# A nanobody against malonate decarboxylase acyl carrier protein

The starting design is a 122-residue nanobody that lays its CDR3 along a strand of the target, the malonate decarboxylase acyl carrier protein from Pseudomonadota. CDR2 and part of the framework meet the neighbouring loops.

Target sequence: MEILEFEFKAGAPATQRCLVGCVGSGDLEVLMEPNVDGVLSVQVTTSVDGSEARWQNLFERMFAESLYPAMKLEINDFGATPGVVRLRIEQGLEEMGHA

Starting design: DVQLVESGGGLVQPGGSLRLSCAASGRIDSNYAMGWFRQAPGKEREFIGAIYLENGEIYYALSEKGRFTISRDNSKNTLYLQMNSLRPEDTAVYYCAARLFTRGGRRGPGYWGQGTLVTVSS

The predicted pose of the binder on its target:
Amino acid sequence: MEILEFEFKAGAPATQRCLVGCVGSGDLEVLMEPNVDGVLSVQVTTSVDGSEARWQNLFERMFAESLYPAMKLEINDFGATPGVVRLRIEQGLEEMGHA
Amino acid sequence: DVQLVESGGGLVQPGGSLRLSCAASGRIDSNYAMGWFRQAPGKEREFIGAIYLENGEIYYALSEKGRFTISRDNSKNTLYLQMNSLRPEDTAVYYCAARLFTRGGRRGPGYWGQGTLVTVSS
Repeated sequence: MEILEFEFKAGAPATQRCLVGCVGSGDLEVLMEPNVDGVLSVQVTTSVDGSEARWQNLFERMFAESLYPAMKLEINDFGATPGVVRLRIEQGLEEMGHA
Repeated sequence: DVQLVESGGGLVQPGGSLRLSCAASGRIDSNYAMGWFRQAPGKEREFIGAIYLENGEIYYALSEKGRFTISRDNSKNTLYLQMNSLRPEDTAVYYCAARLFTRGGRRGPGYWGQGTLVTVSS
């Protein structure tokens, strides 16, 4: 189990929280909530050791191309692919009315 | 290191205006954002808005739209918060903050001022 932390620029804060995804092999659970600090913070707890660079690259591609709401992402990862990670985050944004 | 000093707080009547200042010293470059926060007694800290120094873009919390304006004096390394149409619920300690954003999403250092008290009371 590794815990990874990231922080990115953000726009206006999110106004709701949500929980998406599930605990299972090849998936992840994402808690998304407003960030009172006005930034996009990400904490990843992953069962896949040595994966920091893969997460960093994914988040740079996601968050550098578009400005996301200020929120806190708490991710519990069980071996999700980049596509699944992106899907779950976008799902949560849609549920919060930000998609 | 970066140091931030707020000023301009005080007692003001409802409907009044105040301009808060934040003097920054130390190394602040285009990779920083500067912003304003407030904390009313017994409440969580609340984000007001921020300016990204790279491009001058300003973002506000939706609740503060229209009454508060953030600006920066490029020559004095000073951030301002203009507050208009003040209400008793705006009573809080107001904080200036700066944060460095690094490549790759690594957490950079953040800095806070000591705060300046704004009291809105009739």

Numbering is sequential along each chain and follows no antibody scheme. In CDR3, R99, G105 and R107 converge on target E7, with F101 packed nearby. In CDR2, Y52 and E54 meet target K9, while framework F37 and R45 contact target D37.

All structures and outcomes here are computed rather than measured, so they may be mistaken. Each round makes replacements in the incumbent, the best design so far, and is judged against it.

## Round 1: F101K

Binder F101 rests against target F8, K9 and V39. What happens with lysine here?

Result: Computed binding goes down sharply, and the starting design stays. No reliable pose emerges, probably because a charged chain substitutes poorly for a ring in this largely nonpolar patch.

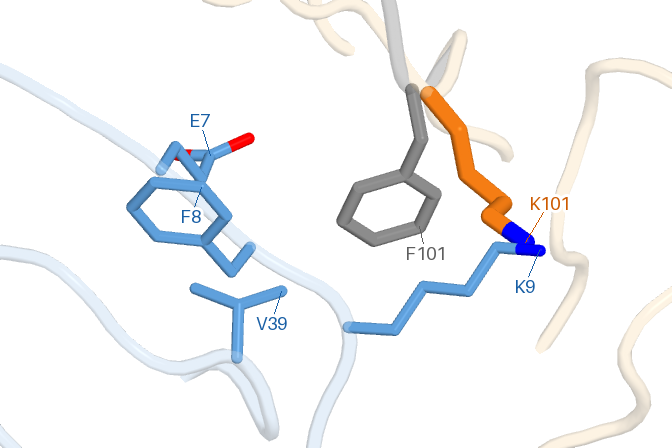
F101K on the earlier pose by target E7, F8, K9 and V39, with the old side chain gray, the new orange and the target blue. These views use one predicted model apiece and draw its polar contacts as dashes; the discussion ignores those that don't recur across predictions.

## Round 2: Y52Q/G104R

Binder Y52 lies against target K9 and hydrogen-bonds to the A10 backbone. Binder G104 grazes target F6, F8, Q56 and E60. How do glutamine and arginine fare?

Result: The pair sends computed binding far down and leaves the placement uncertain. Either losing the ring or crowding position 104 could be responsible.

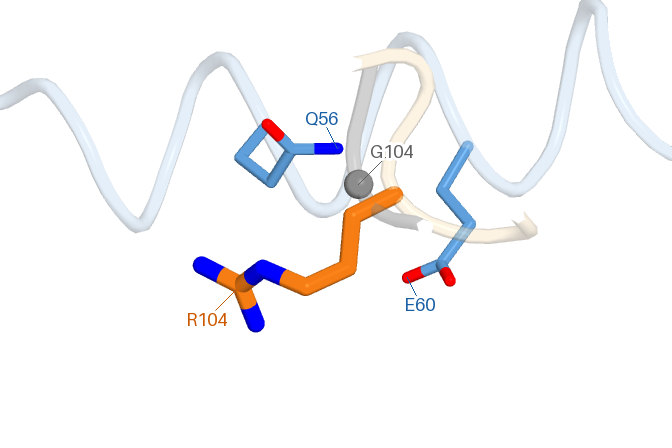
G104R with target Q56 and E60.

## Round 3: G104A

Binder G104 only skims the target's strand and helix. What does adding a methyl group do?

Result: Computed binding goes up, making this the incumbent. A104 settles against target Q56, plausibly filling a small gap while making the loop less flexible.

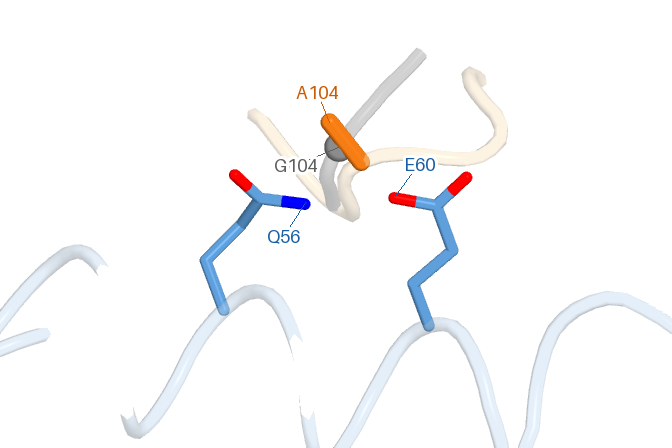
G104A with target Q56 and E60.

## Round 4: I58T/G108L

Neither I58 in CDR2 nor G108 in CDR3 touches the target consistently. Does replacing them matter?

Result: Computed binding rises, and both replacements are carried forward. T58 makes no lasting contact and L108 just brushes target E7, so contacts do little to explain the gain.

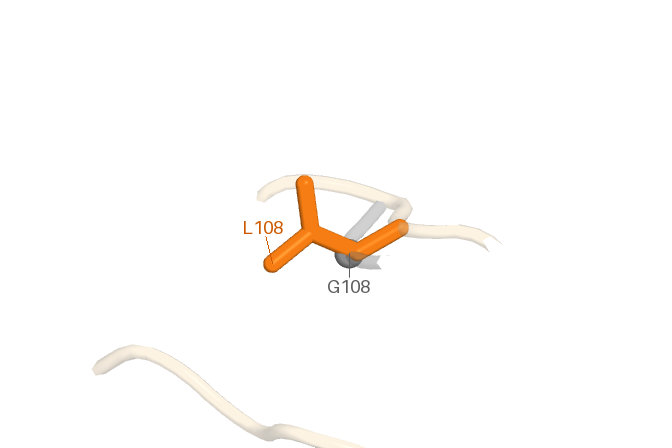
G108L, with no target residue close enough to draw.

## Round 5: R99N/L108N

Binder R99 forms a salt bridge with target E7, which binder L108 touches lightly. What follows when both become asparagine?

Result: There is a large drop in computed binding, with no dependable pose. Short, neutral asparagine cannot reproduce the salt bridge, a likely contributor.

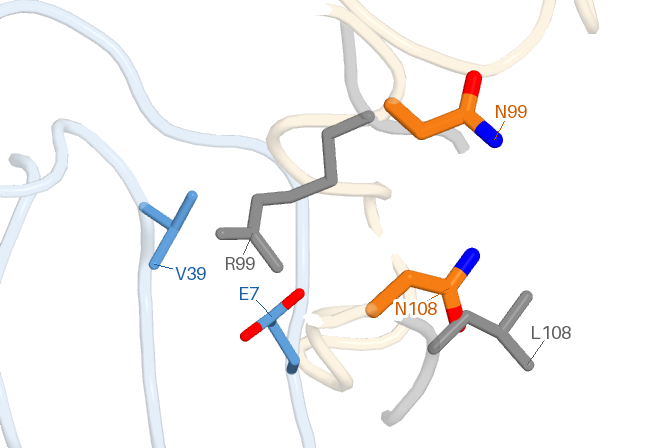
R99N/L108N on the earlier pose, with target E7 and V39.

## Round 6: R107Y

In the incumbent, R107 lies against target E7. How does tyrosine compare?

Result: Computed binding goes far down, although Y107 still meets E7. This suggests that positive charge matters near the target's acidic E5 and E7, beyond simple packing.

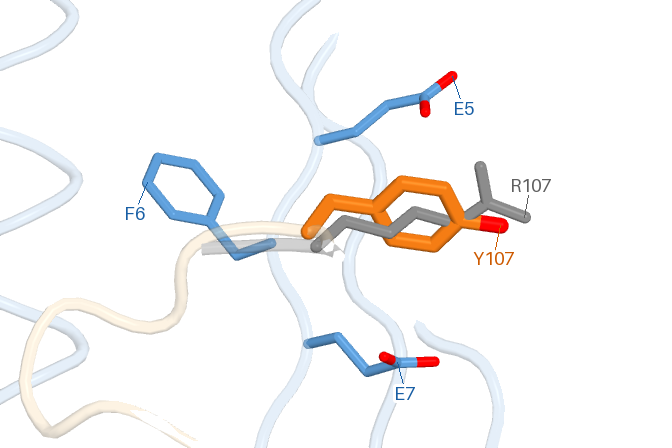
R107Y with target E5, F6 and E7.

## Round 7: R99L/R103G

Binder R99 pairs with target E7. Binder R103 now rests on target E60 and A64 and forms salt bridges with E60 and E65. What do leucine and glycine do?

Result: Computed binding falls steeply, and the pose is unresolved. Removing charge partners for two acidic patches is the likely cause, though their shares cannot be separated.

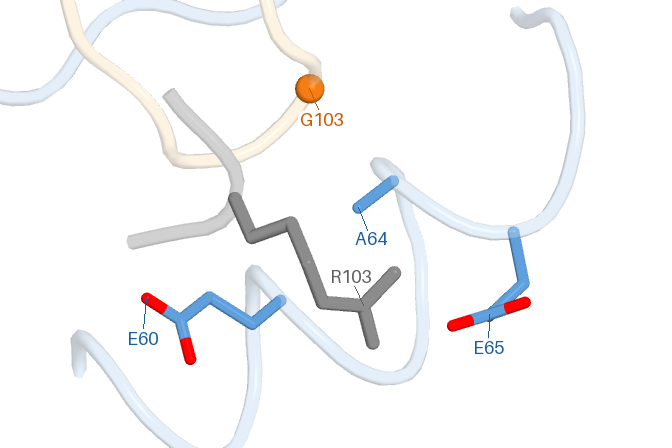
R103G with target E60, A64 and E65.

## Round 8: R99Y/G105I/R107S

All three binder residues contact target E7, with G105 making a backbone-to-backbone hydrogen bond. How does this set of neutral side chains perform?

Result: Down goes computed binding, by a wide margin, with no clear pose. Two positive charges disappear, and branched isoleucine may obstruct the backbone pairing.

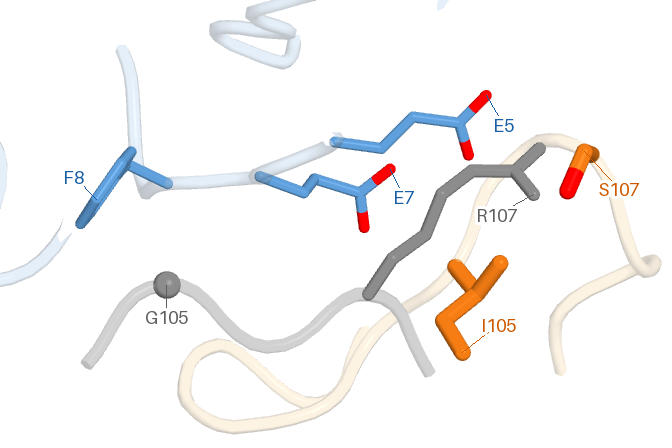
G105I/R107S on the earlier pose, with target E5, E7 and F8.

## Round 9: Y52E/Y59A/L108I

Binder Y52 meets target K9 and A10, binder Y59 covers target G11 and L67, and binder L108 grazes target E7. What comes of replacing all three?

Result: Computed binding drops heavily, and the nanobody cannot be placed reliably. Losing both CDR2 rings probably removes more packing than a glutamate near target K9 can repay.

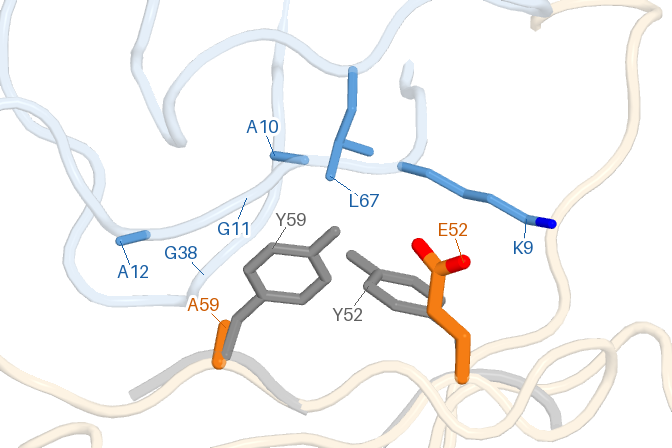
Y52E/Y59A on the earlier pose, with target K9, A10, G11, A12, G38 and L67.

## Round 10: F101N/G105F

Binder F101 sits on target F8, K9 and V39, while binder G105 bonds to the target's E7 backbone. What if position 101 loses a ring and 105 gains one?

Result: Computed binding is much lower, with no settled pose. Asparagine may underfill the first site, and phenylalanine may overfill the second.

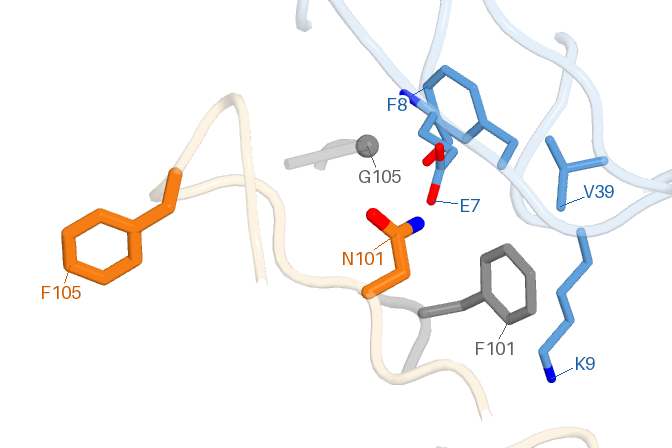
F101N/G105F on the earlier pose, with target E7, F8, K9 and V39.

## Round 11: Y59A/F101W/A104K

Binder Y59 contacts target G11 and L67, binder F101 the patch around target F8, and binder A104 target Q56. What is the effect of shrinking the first and enlarging the others?

Result: Computed binding goes down a long way. A59 keeps only G11, W101 adds target E7, and K104 still meets Q56. Binder E54 loses its salt bridge to target K9, and binder R99 its packing against E7, suggesting a disturbed fit.

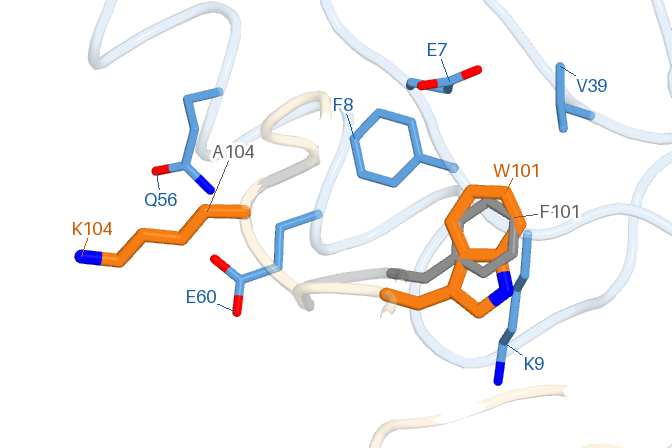
F101W/A104K with target E7, F8, K9, V39, Q56 and E60.

## Round 12: E54K/F101W/G105L

Binder E54 pairs with target K9, which binder F101 also touches, and binder G105 bonds to target E7. How does a charge reversal combine with two larger residues?

Result: The combination takes computed binding far down and yields no trustworthy pose. K54 may repel target K9, and leucine may crowd the strand.

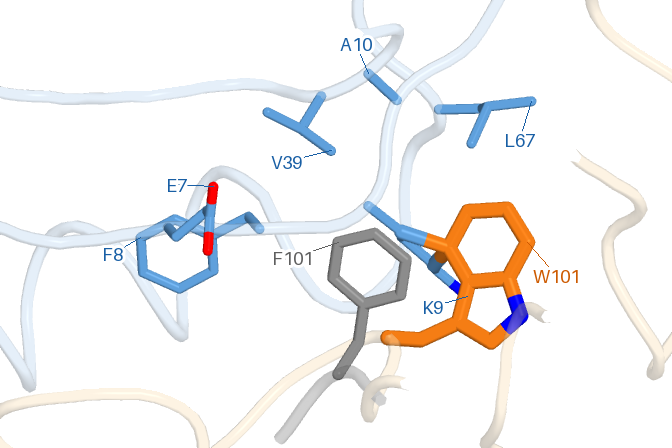
F101W with target E7, F8, K9, A10, V39 and L67.

## Round 13: F101W

Binder F101 contacts target F8, K9 and V39. What does tryptophan do alone?

Result: Computed binding falls sharply. W101 keeps those contacts and reaches target E7, but binder R99 stops packing there. In this setting, the larger ring may compete with the arginine for room.

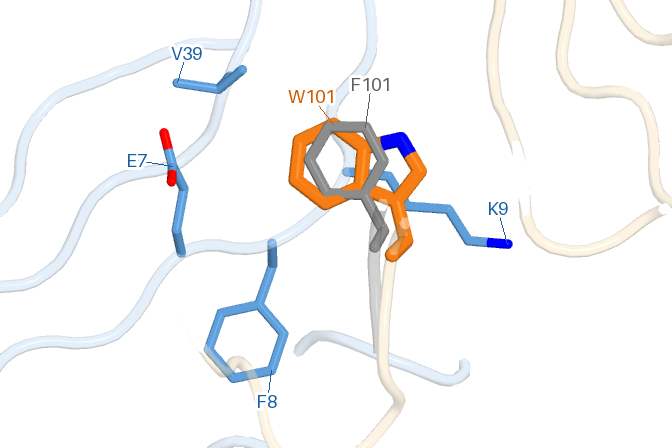
F101W with target E7, F8, K9 and V39.

## Round 14: G105F

Binder G105 hydrogen-bonds to target E7 through their backbones. What happens when phenylalanine is the only replacement?

Result: A steep fall in computed binding follows, with no reliable placement. Such a close backbone approach probably needs glycine's small size or conformational freedom.

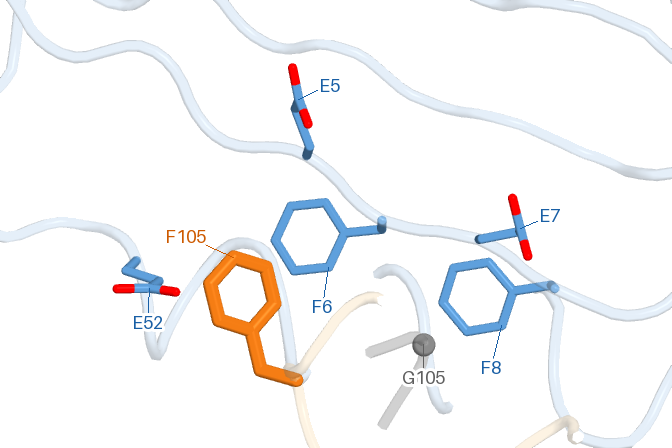
G105F on the earlier pose, with target E5, F6, E7, F8 and E52.

## Round 15: G105M/R106Y

Beside the backbone bond from binder G105, binder R106 makes only glancing contact with target E7. How do flexible methionine and aromatic tyrosine fare?

Result: Computed binding again goes far down, and the pose is uncertain. Bulk at 105 is a plausible cause, although R106Y is not tested separately.

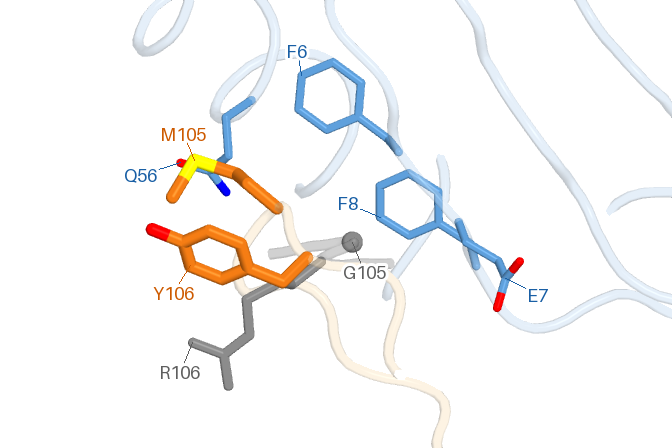
G105M/R106Y on the earlier pose, with target F6, E7, F8 and Q56.

## Round 16: R103W/A104T

Binder R103 bridges to target E60 and E65, and binder A104 touches target Q56. What do tryptophan and threonine bring to this helix?

Result: Computed binding drops greatly, leaving no convincing pose. Tryptophan cannot form the salt bridges, and branched threonine may fit less easily than alanine.

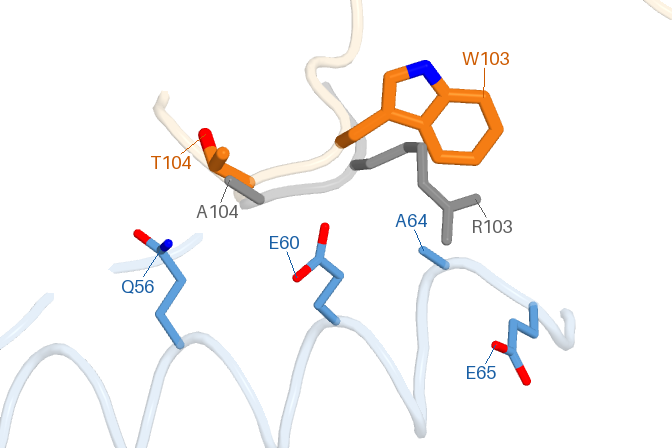
R103W/A104T with target Q56, E60, A64 and E65.

## Round 17: Y52L/F101Y/L108V

Binder Y52 and F101 both lean on target K9, and binder L108 skims target E7. What follows from these fairly conservative replacements?

Result: Computed binding ends up far lower, with the placement unresolved. Leucine lacks a hydroxyl for the bond to target A10, while Y101 may bury one unfavorably.

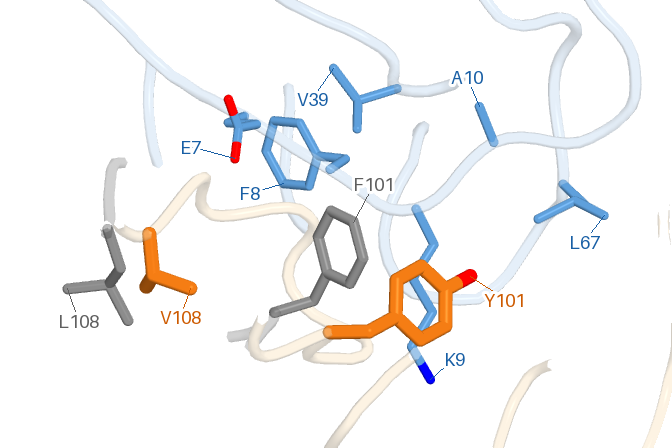
F101Y/L108V on the earlier pose, with target E7, F8, K9, A10, V39 and L67.

## Round 18: A33S/E54D/F101W

A33 in CDR1 has no stable target contact. Binder E54 pairs with target K9, and binder F101 meets target F8, K9 and V39. How do serine, a shorter acid and a larger ring combine?

Result: Computed binding goes up, and all three join the incumbent. S33 still has no stable contact, D54 keeps the salt bridge, and W101 adds target E7. In the framework, L62 gains target P13 as F47 loses it, and F37 leaves target D37.

Unlike in round 13, binder R99 keeps its packing against E7. A33S, E54D or both may allow a slight shift that accommodates tryptophan, but neither is tested alone.

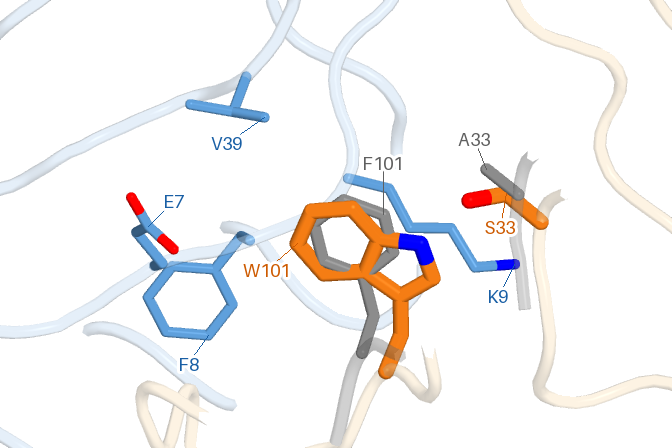
A33S/F101W with target E7, F8, K9 and V39.

## The final design: A33S/E54D/I58T/F101W/G104A/G108L

The round 18 design is the best overall, with computed binding far above the start and a confidently predicted interface.

Final sequence: DVQLVESGGGLVQPGGSLRLSCAASGRIDSNYSMGWFRQAPGKEREFIGAIYLDNGETYYALSEKGRFTISRDNSKNTLYLQMNSLRPEDTAVYYCAARLWTRAGRRLPGYWGQGTLVTVSS

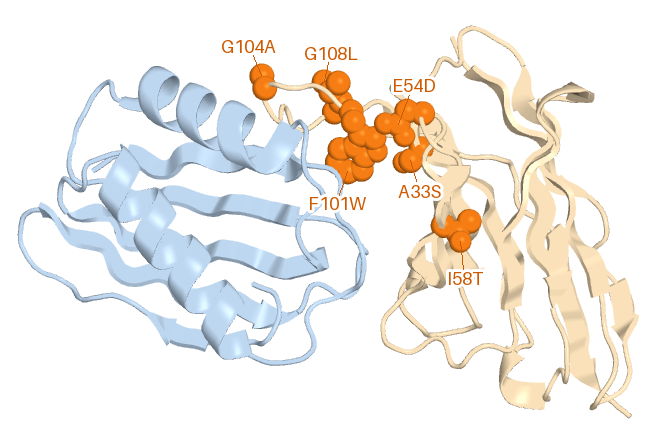
The final complex, with the target pale blue, the binder pale orange and side chains that differ from the start as orange spheres.

## What this target wants from a binder

The predictions favor a positively charged CDR3, with R99 facing target E7, R107 facing target E5 and E7, and R103 facing target E60 and E65. Only R107 is tested alone. Between these arginines, small residues are preferred: glycine at 105 for backbone pairing, and alanine at 104 against target Q56.

Binder position 101 does best with a largely nonpolar aromatic side chain against target F8, K9 and V39. Phenylalanine serves, while tryptophan comes out ahead only alongside A33S/E54D, so a replacement's value can depend on its surroundings.

In CDR2, the favored designs keep an acid at 54 for target K9, and tyrosines at 52 and 59 over the target's K9–A12 loop and L67. Framework F47 and L62 extend the contact across the target's loops, and I58T/G108L helps as a pair for unclear reasons.

The predictions argue against neutralizing the three arginines, adding bulk at 105 or putting lysine at 101. On the weaker evidence of combined replacements, they also discourage exceeding alanine's size at 104, reversing the charge at 54 and removing the tyrosines at 52 and 59.